Student: The target is a bacterial AsnC family transcriptional regulator: MLDLHDRKILERLAVDARISLKQLAGHVGLSSPSTSERLRKLEERGVIERYGVELNPKLLGHAVQAIVRIRPLPGRSGLVGELLADIAQVGECDRVTGDDCFVARVFVTSIEQLDEVMQPVADHAETSTAIVKSQVVRRRAPPLS

The starting minibinder is: GEFRLLRYDGRYFLVYRYWNERKGYPLILVLELDVDDSSSPEEIERAVERGVEELEARARRAQ

Structure prediction before any mutation:
């Protein structure tokens, strides 16, 4: 269970992971050693899975973002999953309930590239594509409390 | 480029991941091999060799 101090630590890191240990400790009202120990435990427990960076795909040249729903042909789900994992432009992909569907978020430069990178999957699956018009909510941590 | 041999439901698939120099990004190609679990190891090896040649040729044509 997360106590109040752990929640304050995680909430601040979710907004600014570059915060110094000293600043974080001051923010949550603990000593630096105490804060450091709590961080170590959160990492050890796997509550903090990893540290990374969030990149802006448009500034990397990926002007187009698509949500692709993928319904594999009978007997092709395993293959389709492997193909999706191998396509570099697929930034995330979930297998969802209901109809054994995959839902992929794909980052490409153009609609032409989207068709091209997805072609290997289309030979083994029915696909349905929605072009992202805007991100209403950016990816963020779930509620801690 | 990198090749992976996949097996699903007794069927074999060769996946080729390569960098397309003209387009400037990575792509994959997939080929289902004409062999299955009833095929001999030698038959499967030959199918893979032919598949590698075919996928390399397709990648060159796409360059």
């Amino acid at each position: 269970m997360l106590d109040l101090h752990d929640r304050k630590i995680l909430e601040r890191l979710a907004v600014d992971a570059r915060i110094s240990l000293k600043q974080l400790a001051g923010h949550v009202g603990l000593s630096s050693p105490s804060t450091s120990e709590r961080l170590r435990k959160l990492e050890e427990r796997g509550v903090i899975e990893r540290y990374g960076v969030e990149l802006n795909p448009k500034l990397l040249g990926h002007a187009v973002q698509a949500i692709v729903r993928i319904r594999p042909l009978p007997g092709r789900s395993g293959l389709v999953g492997e193909l999706l994992a191998d396509i570099a432009q697929v930034g995330e992909c979930d297998r969802v309930t209901g109809d054994d569907c995959f839902v992929a978020r794909v980052f490409v430069t153009s609609i032409e590239q989207l068709d091209e990178v997805m072609q290997p999957v289309a030979d083994h699956a029915e696909t349905s594509t929605a072009i992202v018009k805007s991100q209403v909510v950016r990816r963020r941590a779930p509620p801690l409390s | 480029g990198e090749f992976r041999l996949l097996r699903y439901d007794g069927r074999y698939f060769l996946v080729y991941r390569y960098w397309n120099e003209r387009k400037g990004y990575p792509l994959i190609l997939v080929l289902e091999l004409d062999v299955d679990d009833s095929s001999s190891p030698e038959e499967i090896e030959r199918a893979v060799e032919r598949g590698v040649e075919e996928l390399e040729a397709r990648a060159r044509r796409a360059q």

Tutor: Every structure and binding outcome here is computed by a model rather than measured.

Student: The first candidate carries L6I and R17V. Binder L6 rests against target E82, while binder R17 grazes target D86 and A88. Are these mutations likely to reinforce the interaction?

Tutor: No, they likely undermine it, so the starting design remains the current lead. I6 still meets target E82 and V17 lies against D86, but binder P26 loses target A88 and its backbone hydrogen bond to Q89. That indirect loss may be the cost.

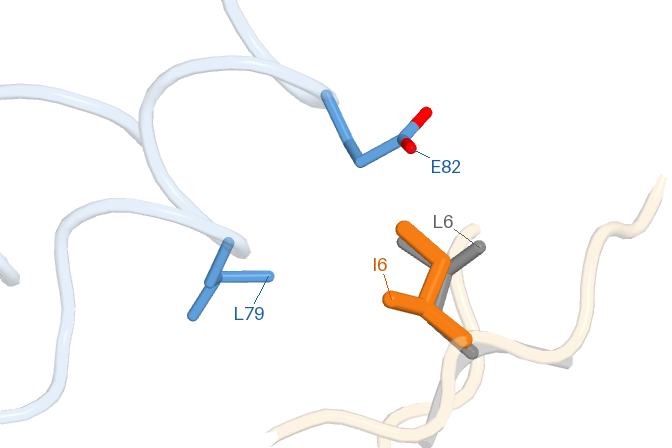
L6I beside target L79 and E82, with the old side chain gray, the new one orange and target residues blue. Each close-up shows one of several predicted models, with close polar atoms joined by dashes; only those that persist from model to model count as bonds in the text.

Student: Next come R4W and K23M. R4 forms salt bridges with target E82 and D86, and K23 with target E116. Predict the consequence for target engagement.

Tutor: Probably far weaker engagement. No reliable bound arrangement emerges, plausibly because both mutations remove positive charges that face acidic target residues.

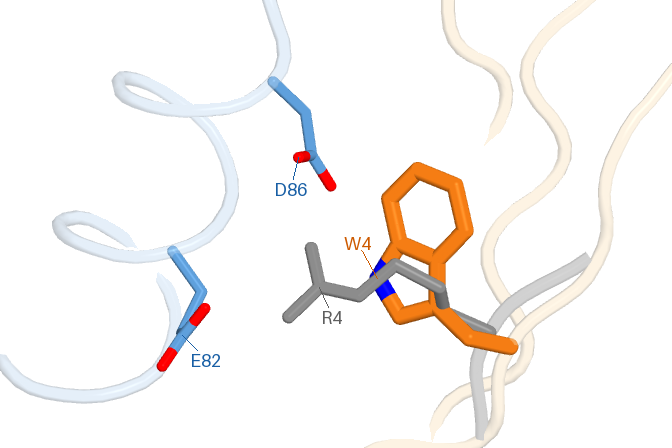
R4W, overlaid on the earlier pose, with target E82 and D86.

Student: Binder Y25 touches target Q113 and hydrogen-bonds to E116, and binder L27 contacts target E116 and V117. Y25H with L27P would impair recognition. True?

Tutor: True, predicted recognition is severely impaired, and the binder cannot be placed with confidence. Proline lacks a backbone amide hydrogen and may disrupt the third strand, which carries both positions.

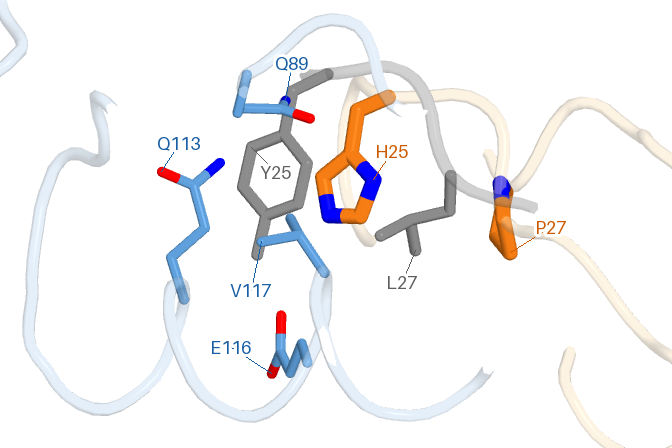
Y25H and L27P with target Q113, E116 and V117.

Student: On that strand, I28 nestles among target L83, D86, I87 and P120, and V30 touches target L83. Does the I28S, V30L candidate bind less well than the current lead?

Tutor: Yes, it is predicted to bind less well. S28 hydrogen-bonds to the backbone of target D86, and L30 reaches target L83 and H124. Those gains probably cannot repay the loss of isoleucine from a largely nonpolar patch.

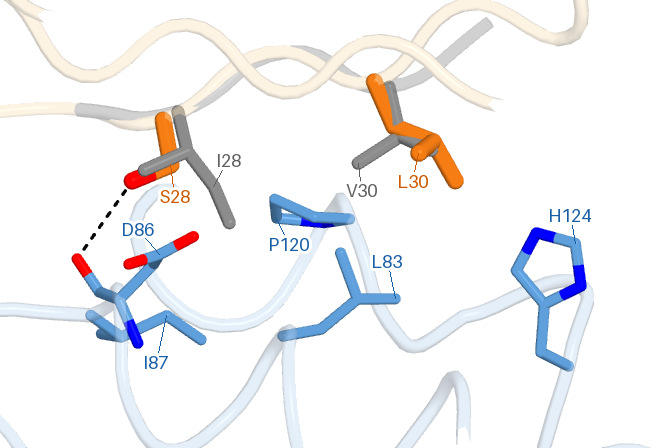
I28S and V30L with target L83, D86, I87, P120 and H124.

Student: Binder L6 lies against target E82, and F13, on the second strand, against target L79. Tell me whether L6A with F13I affects binding.

Tutor: It seems to: modelled binding weakens. I13 keeps target L79, but A6 hardly reaches target E82, and binder Y8 loses its hydrogen bond to that residue. The smaller side chains may cover this target helix less snugly.

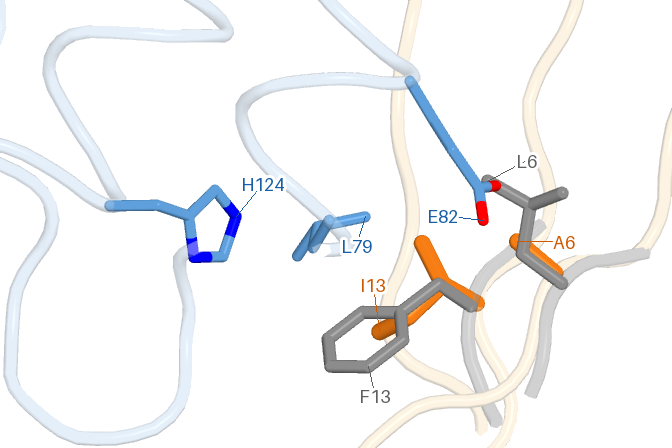
F13I and L6A with target L79, E82 and H124.

Student: Besides that bond, Y8 on the first strand contacts target G78 and L79, and F13 shares L79. Are Y8F and F13Q likely to reinforce the interaction?

Tutor: No, they likely undermine it badly, leaving no trustworthy pose. Losing the tyrosine hydroxyl could matter, as could putting polar glutamine against a leucine, but the effects cannot be separated.

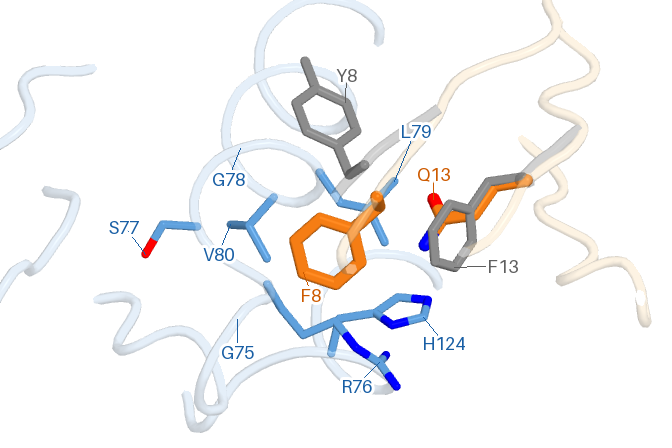
Y8F and F13Q, overlaid on the earlier pose, with target G78, L79 and H124.

Student: Now F13Y, P26L and I28S. F13 touches target L79, P26 meets target A88 and Q89, and I28 fills the patch around target I87. What do you predict for engagement?

Tutor: Probably much weaker engagement, with no dependable complex to inspect. Serine at 28 again accompanies a setback, though the other mutations may add to the damage.

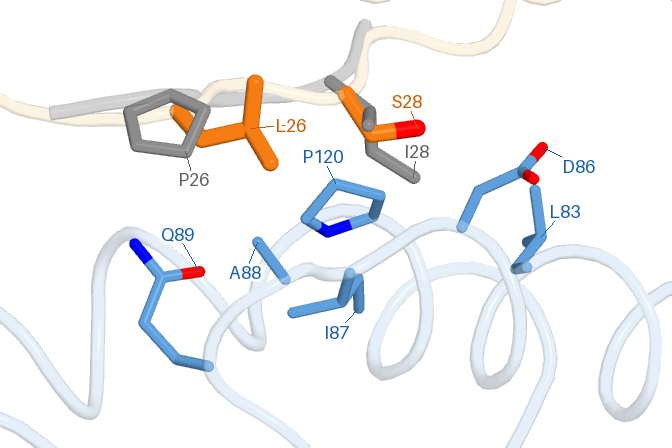
I28S and P26L, overlaid on the earlier pose, with target I87, A88, Q89 and P120.

Student: Binder R4 pairs with target E82 and D86, while binder R11 sits near the like charge of target R76. R4H with R11E would impair recognition. True?

Tutor: True, recognition is expected to suffer. E11 gains a salt bridge to target R76, but H4 offers only a hydrogen bond to target D86. The bridges lost at position 4 seem to outweigh the new pairing.

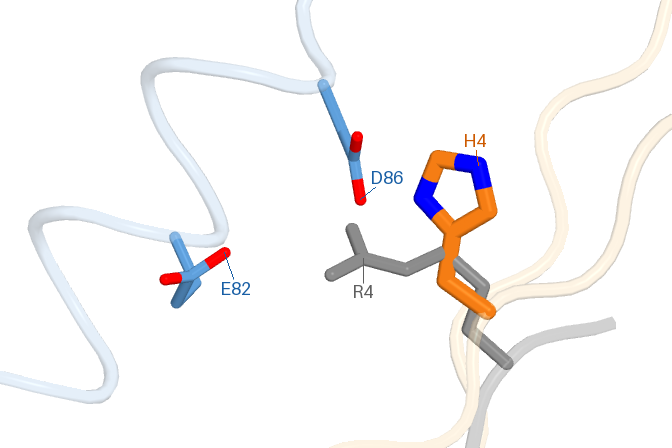
R4H with target E82 and D86.

Student: K23, in a binder loop, pairs with target E116, and Y25 contacts target Q113 and E116. Does the K23N, Y25N candidate bind less well than the current lead?

Tutor: Yes, far less well in the prediction, which finds no convincing placement. Short, neutral asparagines probably replace neither the charge nor the ring beside target E116.

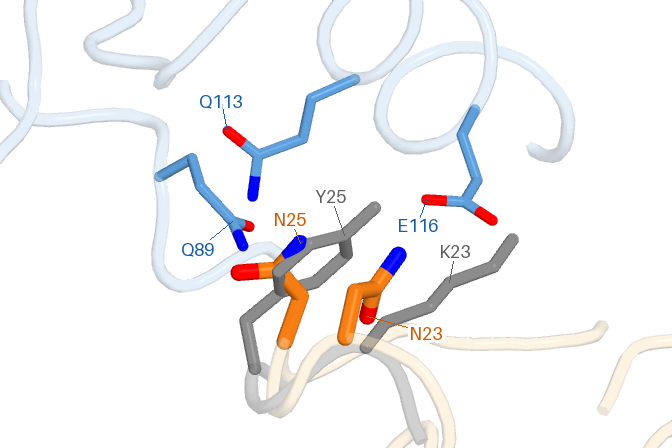
Y25N and K23N with target Q89, Q113 and E116.

Student: Tell me whether R4T, V15P and L27R affect binding. R4 bridges target E82 and D86, V15 touches target L83, and L27 meets target E116 and V117.

Tutor: They seem to: predicted binding weakens sharply, and the bound geometry is uncertain. Lost salt bridges, a proline within the second strand and a charge replacing leucine are all possible causes.

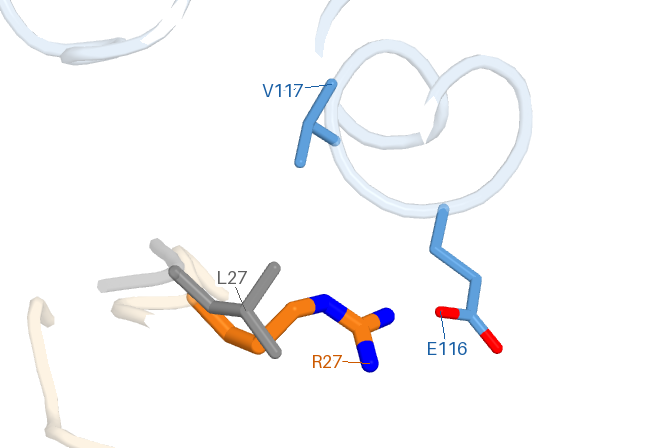
L27R with target E116 and V117.

Student: Y8 contacts target G78, L79 and E82, and I28 contacts target L83, D86, I87 and P120. Is the interaction likely to be reinforced by Y8E and I28V?

Tutor: Yes, likely reinforced, and this candidate becomes the current lead. E8 lies against target G75, R76 and G78 and hydrogen-bonds to the backbone of S77, G78 and L79. Those residues begin a helix, where exposed amide groups suit a negative side chain. V28 keeps its patch apart from target L83. Capping the helix is the plausible gain, although neither mutation is tested alone.

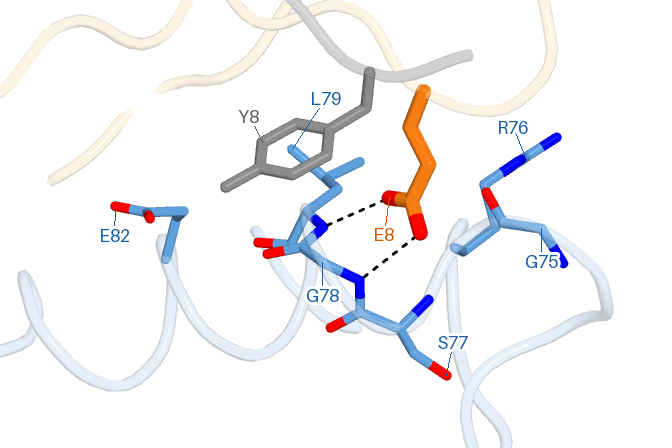
Y8E with target G75, R76, S77, G78 and L79.

Student: In this lead, P26 touches target A88, and V28 touches target D86, I87 and P120. Predict the consequence of P26W and V28F for engagement.

Tutor: Probably no real change, so neither is kept. W26 only brushes target V117, while F28 trades target P120 for L83. The patch appears to tolerate different nonpolar shapes.

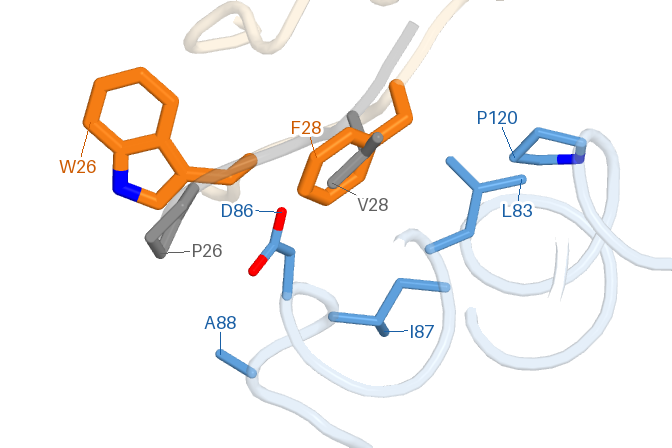
V28F and P26W with target L83, D86, I87, A88 and P120.

Student: R4 still bridges target E82 and D86, L6 now touches target L79 and E82, and V15 meets target L83. R4K, L6F and V15I would impair recognition. True?

Tutor: Not true; predicted recognition improves, and all three join the current lead. K4 preserves the salt bridges, F6 extends to target G78, and I15 stays on target L83. Binder P26 and L27 also recover contacts with target Q89, E116 and V117 that the previous lead lacks. Fuller nonpolar coverage of the helix may explain the gain, but no single mutation can be credited.

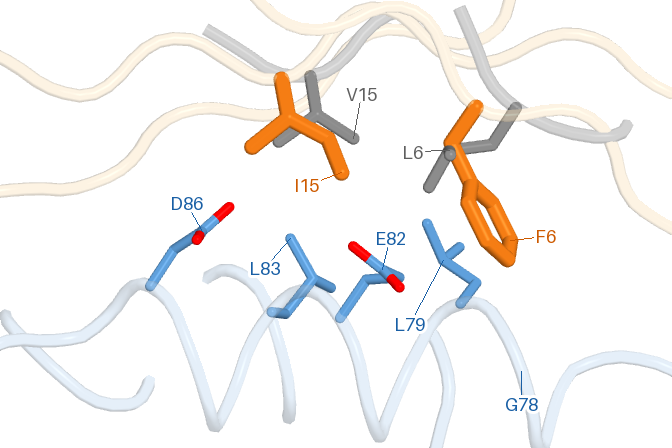
L6F and V15I with target G78, L79, E82 and L83.

Student: K4 pairs with target E82 and D86, and R11 remains near target R76. Does the K4D, R11P candidate bind less well than the current lead?

Tutor: Yes, it is expected to bind far less well. D4 puts a negative charge beside both target acids, and P11 makes no lasting contact. Binder E8 also loses its hold on target R76 and G78. Repulsion and a proline-distorted strand could both contribute.

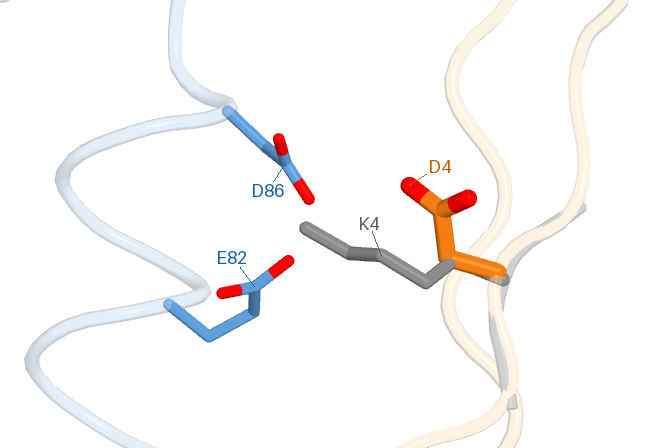
K4D with target E82 and D86.

Student: E45 and L55 lie in the binder's helix, with no stable target contact. Tell me whether E45R with L55H affects binding.

Tutor: It doesn't appear to in the prediction, and the lead stands. Binder V28 loses target P120, but neither new residue engages the target, which probably explains the indifference.

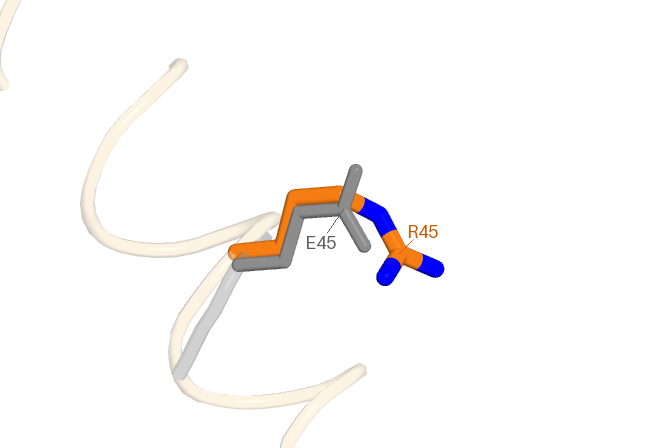
E45R, with no target residue near enough to draw.

Student: P41, in the same helix, also lacks a steady target partner. Is P41R with L55H likely to reinforce the interaction?

Tutor: No, it is likely left as is, and so is the lead. Binder V28 again slips from target P120, while R41 and H55 stay off the interface, where they presumably have little influence.

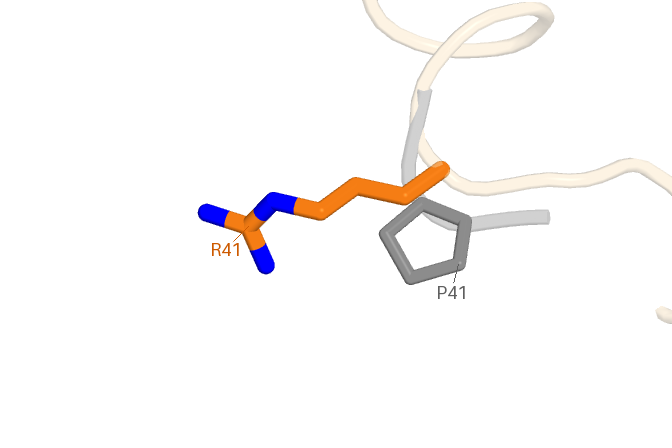
P41R, with no target residue close enough to show.

Student: Y25 contacts target Q113 and hydrogen-bonds to E116, and L27 rests on target E116 and V117. Predict what Y25L with L27P does to engagement.

Tutor: Probably far weaker engagement. L25 only skims the target and P27 has no steady contact. Binder K23 loses its salt bridge to target E116, and binder P26 its backbone bond to target Q89. This spreading loss suggests a disturbed strand, though both candidates with L27P also replace Y25.

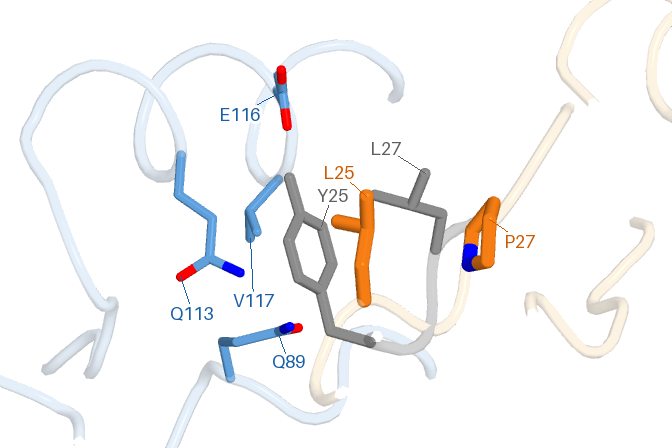
Y25L and L27P with target Q89, Q113, E116 and V117.

Student: E8 hydrogen-bonds to the backbone of target G78 and L79, and I15 leans on target L83. E8R with I15A would impair recognition. True?

Tutor: True, modelled recognition is greatly impaired, and no credible pose remains. Arginine should suit neither the helix's positive end nor nearby target R76, and alanine offers less surface to target L83.

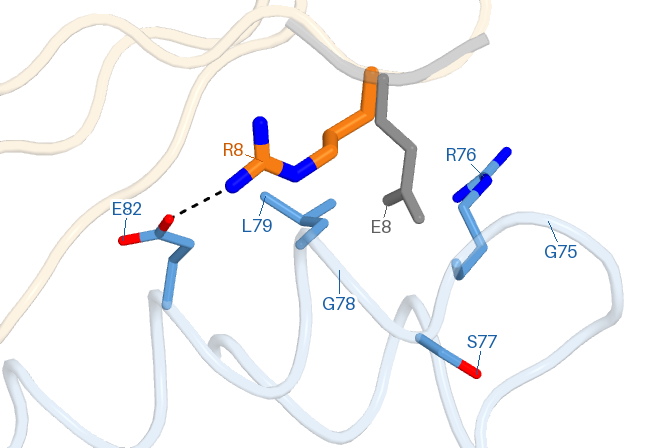
E8R with target R76, S77, G78 and L79.

Student: K4 bridges target E82 and D86, E8 caps the target helix, and R11 neighbors target R76. Does the K4H, E8Q, R11A candidate bind less well than the current lead?

Tutor: Yes, predicted binding is much poorer. H4 hydrogen-bonds to target D86 without salt bridges, Q8 keeps the backbone bonds to target G78 and L79, and A11 has no stable partner. Hydrogen bonds may be a poor substitute for charge at position 4, position 8 or both.

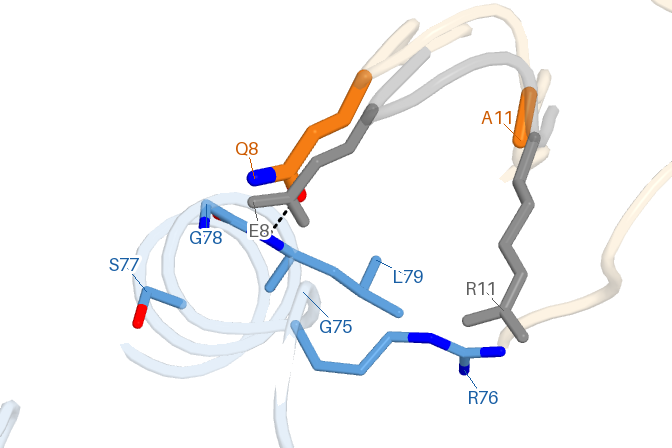
E8Q and R11A with target R76, G78 and L79.

Student: Which design is best overall?

Tutor: The one carrying R4K, L6F, Y8E, V15I and I28V. It has a confidently modelled interface and is predicted to bind far better than the start: GEFKLFREDGRYFLIYRYWNERKGYPLVLVLELDVDDSSSPEEIERAVERGVEELEARARRAQ

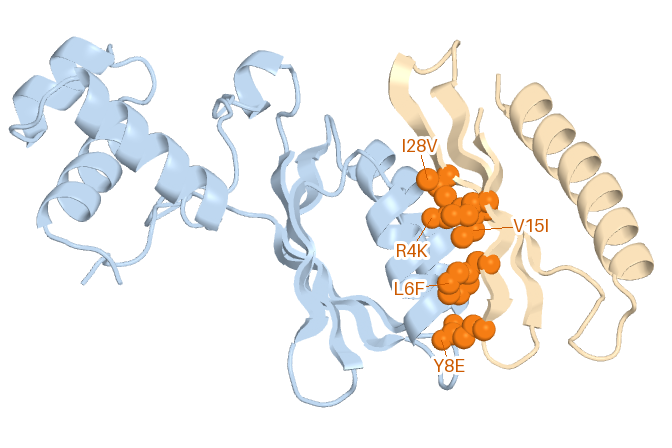
The final complex, with the target pale blue, the binder pale orange and side chains that differ from the start as orange spheres.

Student: What does this target want from a binder?

Tutor: The predictions favor strands that present a nonpolar center flanked by matching charges, though mutations come in groups, so individual roles are inferred. Binder position 4 favors lysine or arginine against target E82 and D86, and position 8 favors glutamate at the helix start around target G78. Binder F6 and F13 cover target L79, while nonpolar residues at 15, 28 and 30 cover target L83, I87 and P120. Binder K23, Y25 and L27 supply charge, a hydrogen-bonding ring and nonpolar bulk around target E116, and the backbone of binder P26 bonds to target Q89.

The changes tried in the binder's helix bring no predicted gain. The predictions argue against losing the positive charge at 4 or 23, placing one at 8, putting very small or polar residues in the nonpolar center, replacing Y25, or introducing proline into the strands.